Designing a minibinder against a Streptomyces DUF2283 protein

A loop valine, set between a glycine and an arginine, stands out in a site otherwise rich in charged side chains. The site belongs to a DUF2283 domain-containing protein from Streptomyces, and the binder is an 83-residue minibinder that meets it mainly with two helices.

Target sequence: MTSRVDCHIRYDPEVDVALLSFVKSSSSSGGPALEFDDETGLAGLVRLDTKGEFDHLELLGAKRAVPQFMPKLRTPPSGVRDYCRGVVEVWMTASEEQGTVRFDLVDTTTGGGEYEVSVRAESSSSTVATLMYEEDSGALRSLTLFPSGNLLRNFIGITSD

Starting binder: PSKYERFMIGYSPVKLARMEELLERAKRGELTLEEIEEVIDQLHEIIPRVREYPMLAEDVKKFEEILAEAERAYEEKKRREGL

The two are predicted to dock like this:
């Protein structure tokens, strides 16, 4: 199943960090942080909620990682807030058979190589997320999640606009 | 140290300087109640992130002091405005 969904982005220009979320969550962001650091270009963390489900992705070097989102950001109306916000539609492919949800952040295919980063839960060594990025540019192409059945149903039931 | 740990070591002083600046503006009466609430909300986001890194424990104390002062500034402004 493939559909368009909203990617909510918060961008902090002082430190070049973006927070990406794909489902509006009412839960607190009090769960574990799973850091990743790929020496070839991609670094950040996956934050889980208190139930162990994906909450958001944090990307270091966001101008390089998600350059296509930068023009879509809105400057906040107040000088007190030091982050920008945006909403960008992305393609989501859900597979009930595989228990996966993939978000494709770019539309274009490059001739360059791709590189995979797997983010694992410390307690179980289970893969929580897989990131595919362009080896040469360091841009993030896709994020794959392995949600529970409840979260998977939320993704299937959610469409942008 | 990991790349994320190096990032956090640089992140913390940047946010401290920003929050100290905003607190001083609040104490001078230059911020609205809504803007002071935004400062408090930002501190509630920052503190848990920094607290996860033990090498930044002194910075956490500084953020907590700023938060307490921002809360006092909020209550003082609220009182002056009859709310």
């Amino acid at each position: 199943m493939t559909s368009r969904v909203d990617c909510h982005i918060r961008y902090d220009p002082e430190v070049d960090v973006a927070l990406l979320s794909f489902v509006k969550s009412s839960s607190s962001s009090g769960g574990p942080a799973l850091e990743f650091d790929d020496e070839t270009g991609l670094a950040g963390l996956v934050r889980l909620d208190t139930k162990g489900e994906f909450d958001h992705l944090e990307l270091l070097g966001a101008k390089r990682a998600v350059p296509q989102f930068m023009p879509k950001l809105r400057t906040p109306p107040s000088g007190v807030r030091d982050y920008c916000r945006g909403v960008v539609e992305v393609w989501m492919t859900a597979s009930e058979e595989q228990g996966t949800v993939r978000f494709d952040l770019v539309d274009t295919t490059t001739g360059g190589g791709e590189y995979e980063v797997s983010v694992r839960a410390e307690s179980s060594s289970s893969t929580v997320a897989t990131l595919m990025y362009e080896e040469d540019s360091g841009a993030l192409r896709s994020l794959t999640l392995f949600p529970s059945g409840n979260l998977l149903r939320n993704f299937i039931g959610i469409t942008s606009d | 140290p990991s790349k994320y740990e190096r990032f956090m070591i640089g992140y913390s002083p940047v946010k401290l300087a920003r929050m100290e600046e905003l607190l001083e503006r609040a104490k001078r009466g230059e911020l609205t109640l809504e803007e002071i609430e935004e400062v408090i909300d930002q501190l509630h986001e920052i503190i848990p992130r920094v607290r996860e890194y033990p090498m930044l424990a002194e910075d956490v104390k500084k953020f907590e002091e700023i938060l307490a002062e921002a809360e006092r500034a909020y209550e003082e402004k609220k009182r002056r405005e009859g709310l």

All structures and outcomes here are a model's predictions, plausible but never checked by measurement. Each round makes replacements in the best binder so far, the working design, and is judged against it.

Round 1. Q: What does S2R + K15N do? A: It scores far below the working design, and the model cannot place it reliably. Binder Ser2 only grazes target Glu35, but Lys15, in the first helix, forms salt bridges with target Asp12 and Asp82. Neutral asparagine cannot supply that charge, a plausible cause, though Arg2 may contribute.

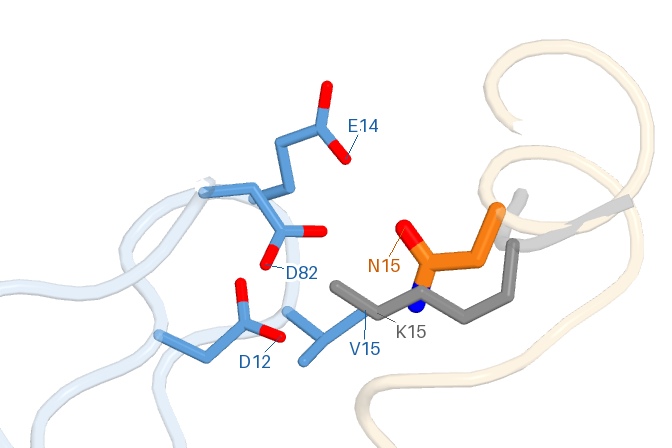
K15N laid onto the earlier pose near target Asp12, Glu14 and Asp82, with the old side chain gray, the new one orange and target residues blue. In every panel, a dashed line is a polar contact in that particular model; the text counts only contacts that most of the models share.

Round 2. Q: How does G10Y fare? A: It is predicted to bind more tightly and becomes the working design. Binder Gly10, in the first helix, has no steady contact, whereas tyrosine rests against target Val15. The ring probably adds nonpolar burial where there was no side chain.

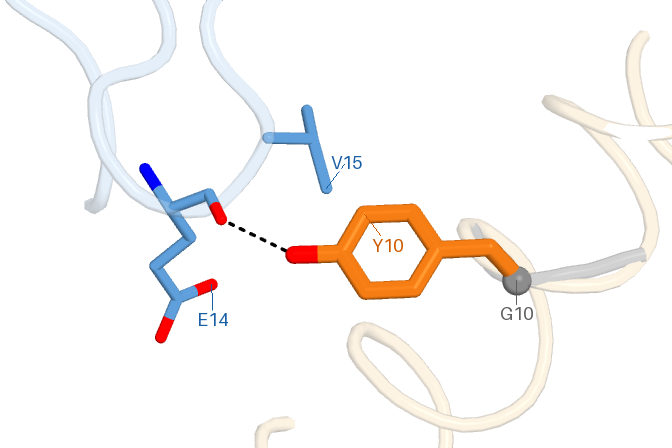
G10Y beside target Glu14 and Val15.

Round 3. Q: Does L83Q matter? A: It scores about level and is not kept. Neither leucine nor glutamine at the binder's tail holds a contact with the target.

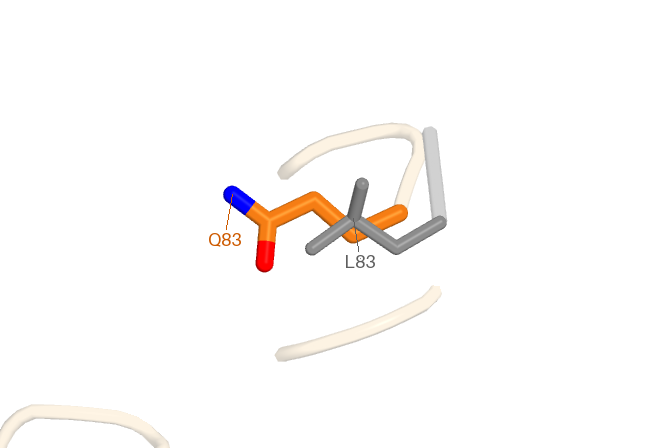
L83Q, with no target residue close enough to draw.

Round 4. Q: What follows from L22W + L31I? A: Predicted binding is far weaker. Binder Trp22, in the first helix, still meets target Val80 as leucine did, but Ile31, in a loop, loses a faint touch on that valine, and binder Glu35 loses its contact too. The bulky indole may crowd this spot, though the replacements are not tested separately.

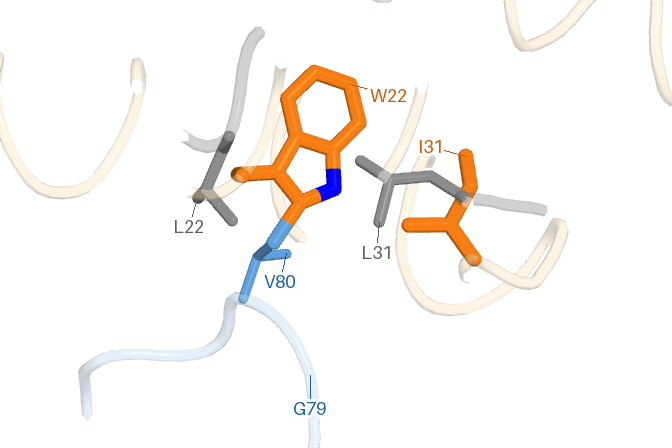
L22W + L31I near target Gly79 and Val80.

Round 5. Q: And K3N + F7W, both in the first helix? A: The pair scores below the working design. Binder Asn3 hydrogen-bonds to target Asp37 but gives up lysine's charge and its contact with target Ala43. Trp7 lies against target Leu60 and Gly61, leaving Val15 and Val17, which Phe7 covered. The larger ring may suit that nonpolar patch less well.

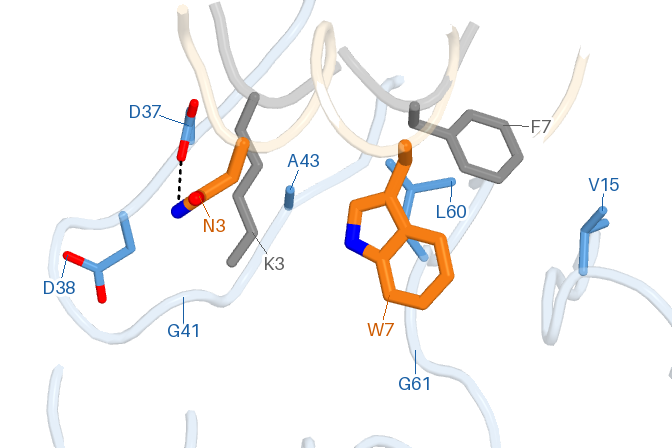
K3N + F7W among target Val15, Asp37, Ala43, Leu60 and Gly61.

Round 6. Q: What is the effect of S2F? A: The variant is predicted to bind more weakly. In the working design, Ser2, just before the first helix, hydrogen-bonds to target Glu35; phenylalanine has no hydroxyl and only brushes it. Binder Tyr4 gains a backbone bond to that glutamate, but Tyr53 loses its bond and Lys3 stops packing against target Asp37 and Ala43, suggesting a local shift.

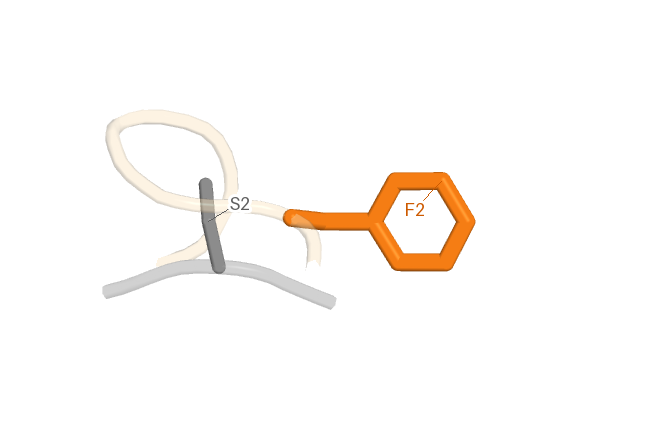
S2F, with the old binder laid onto the new pose and no target residue close enough to draw.

Round 7. Q: Where does Y4Q land? A: It scores below the working design. Binder Tyr4, early in the first helix, lies against target Glu35, Gly44, Leu45 and Leu60 and hydrogen-bonds to Glu58. Glutamine bonds to the target backbone at Phe36 and Gly44 but leaves both leucines and Glu58. Those new bonds apparently cannot make up for the ring and its hydroxyl.

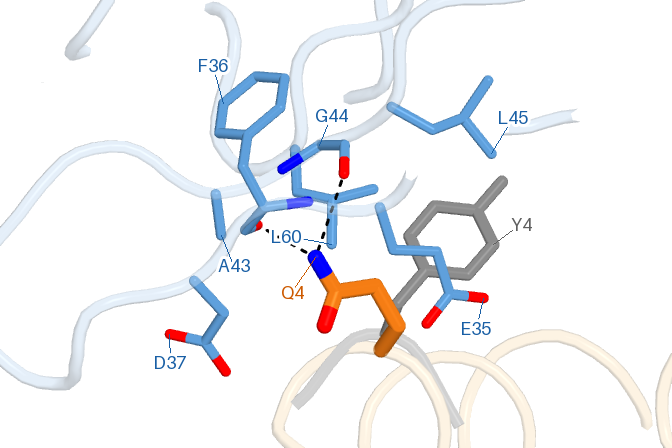
Y4Q near target Glu35, Phe36, Gly44, Leu45 and Leu60.

Round 8. Q: What comes of K3R + P48A? A: It scores above the working design, and both replacements are carried forward. Binder Arg3 keeps lysine's packing against target Asp37 and Ala43, adding a salt bridge to Asp37 and a hydrogen bond to the Gly41 backbone. Its broad guanidinium group suits several partners at once. Position 48 makes no steady contact either way, but alanine may stabilize the second helix, so neither replacement earns sole credit.

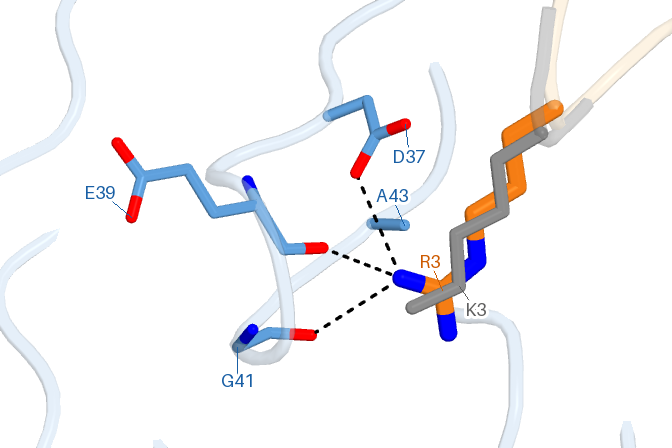
K3R beside target Asp37, Glu39, Gly41 and Ala43.

Round 9. Q: How does Q42M do? A: It falls far below the working design, with no dependable bound structure. Binder Gln42, in the second helix, hydrogen-bonds to the backbone of target Val80 and Asp82. Methionine cannot make those bonds, but without a pose their part in the drop is uncertain.

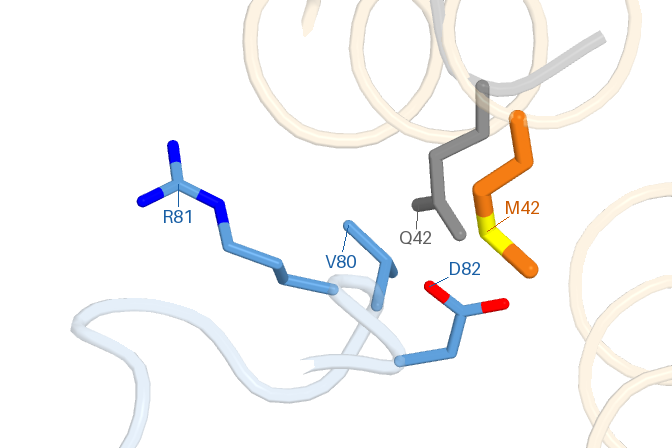
Q42M laid onto the earlier pose near target Val80, Arg81 and Asp82.

Round 10. Q: What about Y4F? A: Weaker binding is predicted. The binder's ring still lies against target Glu35, Gly44, Leu45 and Leu60, but the hydrogen bond to Glu58 goes with the hydroxyl. Binder Ser2 and Gln42 also lose a bond. Since glutamine misses Glu58 too, the hydroxyl appears to matter.

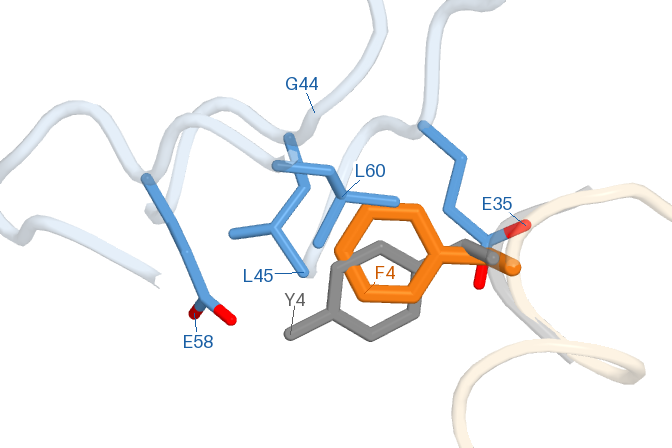
Y4F among target Glu35, Gly44, Leu45, Glu58 and Leu60.

Round 11. Q: What does Q42M + H44Y give? A: The variant scores far below the working design and again has no trustworthy pose. Binder His44, in the second helix, has no steady contact to lose, and tyrosine there does not offset the drop seen with Q42M alone.

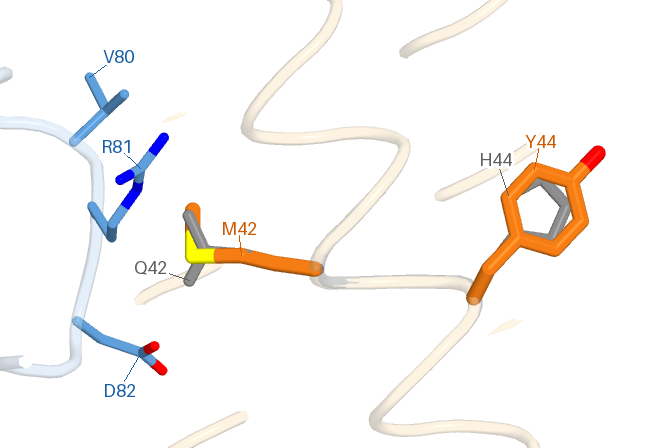
Q42M + H44Y laid onto the earlier pose near target Val80, Arg81 and Asp82.

Round 12. Q: Does R51K change anything? A: Predicted binding is about the same, and the working design stays. Both side chains are positive, and neither engages the target from this position in the second helix. Binder Gln42 loses its bond to the target Asp82 backbone without evident cost.

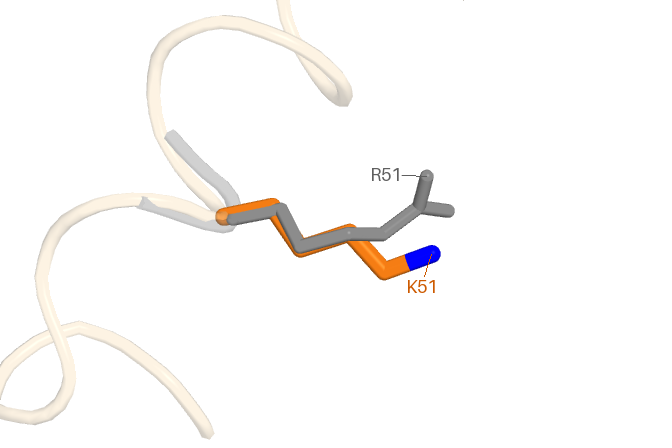
R51K, with no target residue close enough to draw.

Round 13. Q: How does R25M + Q42M compare? A: It scores about even and is not adopted. Binder Met42 now packs along target Val80, Arg81 and Asp82 in place of glutamine's backbone bonds, while Leu31 loses touch with Val80. Position 25, in the first helix, makes no steady contact with either residue, so contacts do not explain the difference from Q42M alone.

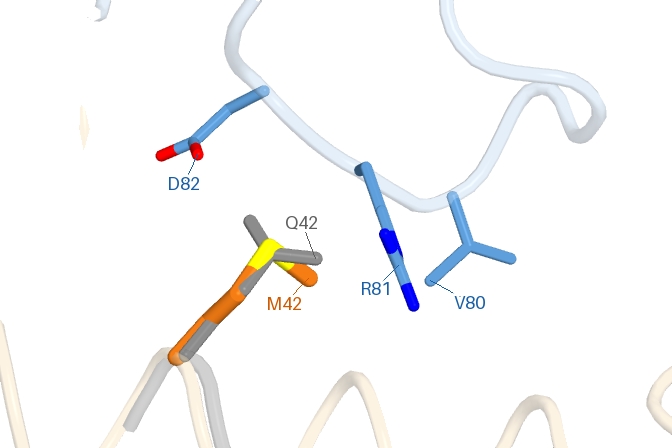
Q42M against target Val80, Arg81 and Asp82.

Round 14. Q: And P13Q + Q42M? A: This pair is predicted to bind more tightly and becomes the working design. Binder Met42 again lies along target Val80, Arg81 and Asp82, although Tyr10 loses a bond to the target Glu14 backbone and Leu31 leaves Val80. Position 13 has no steady contact before or after, yet it is all that separates this variant from round 9. Removing a proline from the first helix may let the binder settle into a shape that accommodates methionine.

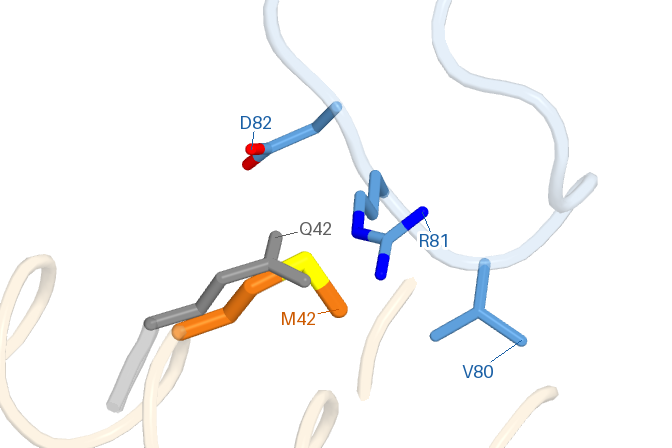
Q42M beside target Val80, Arg81 and Asp82.

Round 15. Q: What happens with R3K + F7S? A: It scores far below the working design. Binder Lys3 retains packing but lacks arginine's salt bridge to target Asp37 and its bonds to the backbone of Glu39 and Gly41. Ser7 just reaches target Leu60 and leaves Val15 and Val17. Both the polar network and the nonpolar cover shrink, and either loss could dominate.

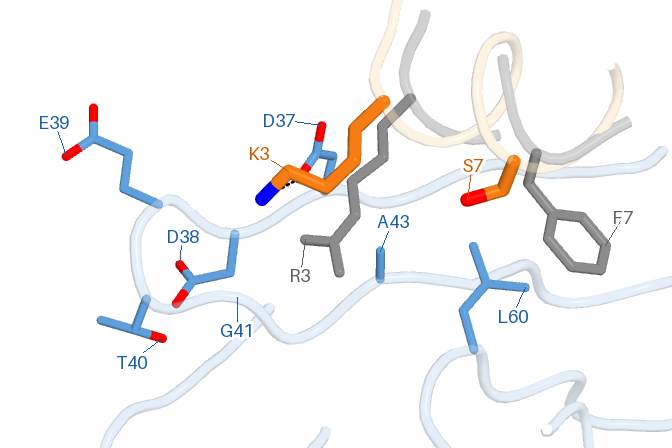
R3K + F7S near target Asp37, Glu39, Gly41, Ala43 and Leu60.

Round 16. Q: What is the result of V14I + E52S? A: The binder is predicted to bind much more weakly. Its Ile14, in the first helix, meets target Glu14 and Val15 just as valine did. Ser52, in the second helix, is short and neutral and loses glutamate's salt bridge to target Arg47. That is the likelier cause, though crowding by isoleucine is not excluded.

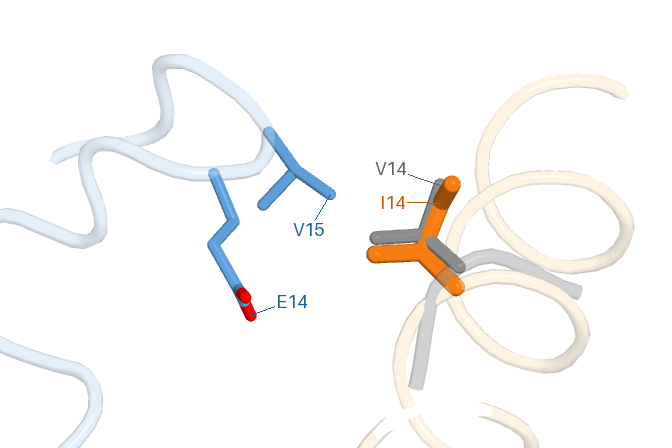
V14I beside target Glu14 and Val15.

Round 17. Q: How does L22V + E34D turn out? A: It scores about the same and is not kept. The shorter binder Val22 only skims target Val80, but binder Leu31 and Val39 gain contact with it, perhaps compensating. Position 34, in the second helix, stays clear of the target.

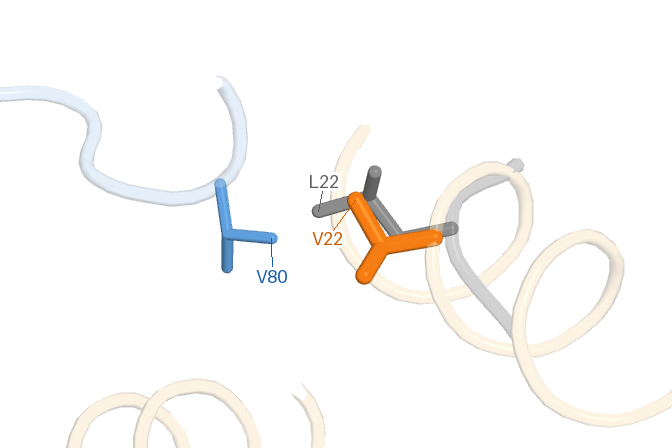
L22V near target Val80.

The best design overall comes from round 14 and carries K3R + G10Y + P13Q + Q42M + P48A. It scores far above the starting binder, and its interface is predicted with confidence.

Final binder: PSRYERFMIYYSQVKLARMEELLERAKRGELTLEEIEEVIDMLHEIIARVREYPMLAEDVKKFEEILAEAERAYEEKKRREGL

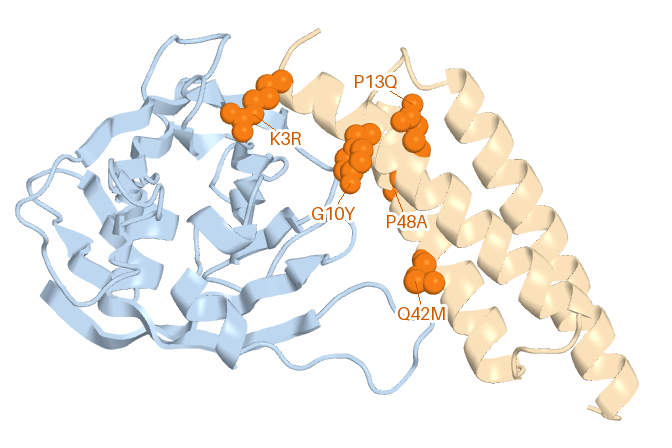
The final complex, with the target pale blue, the binder pale orange and side chains that differ from the start as orange spheres.

For this target, the predictions favor aromatic side chains along the binder's first helix: Tyr4 on target Leu45 and Leu60 with its hydroxyl on Glu58, Phe7 over Val15, Val17 and Leu60, and Tyr10 on Val15. The evidence for Tyr4 and Tyr10 comes from single replacements. At the helix's start, the model prefers a small polar Ser2 by target Glu35 and, on paired evidence, Arg3 by Asp37.

Complementary charges surround this core. Binder Lys15 and Arg18 face the acidic patch of target Asp12, Glu14 and Asp82, and binder Arg49 meets Glu58. Binder Glu38, Glu45 and Glu52 pair with target Arg81, Arg10 and Arg47, respectively. Of these, only Lys15 and Glu52 are probed, each within a pair.

Around target Val80, the predictions favor moderate aliphatic side chains such as binder Leu22, with Met42 an improvement only alongside Gln13. They argue against phenylalanine at binder position 2 and against removing either the ring or the hydroxyl of Tyr4. Less certainly, they also disfavor tryptophan at 7 or 22, serine at 7, and neutralizing Lys15 or Glu52.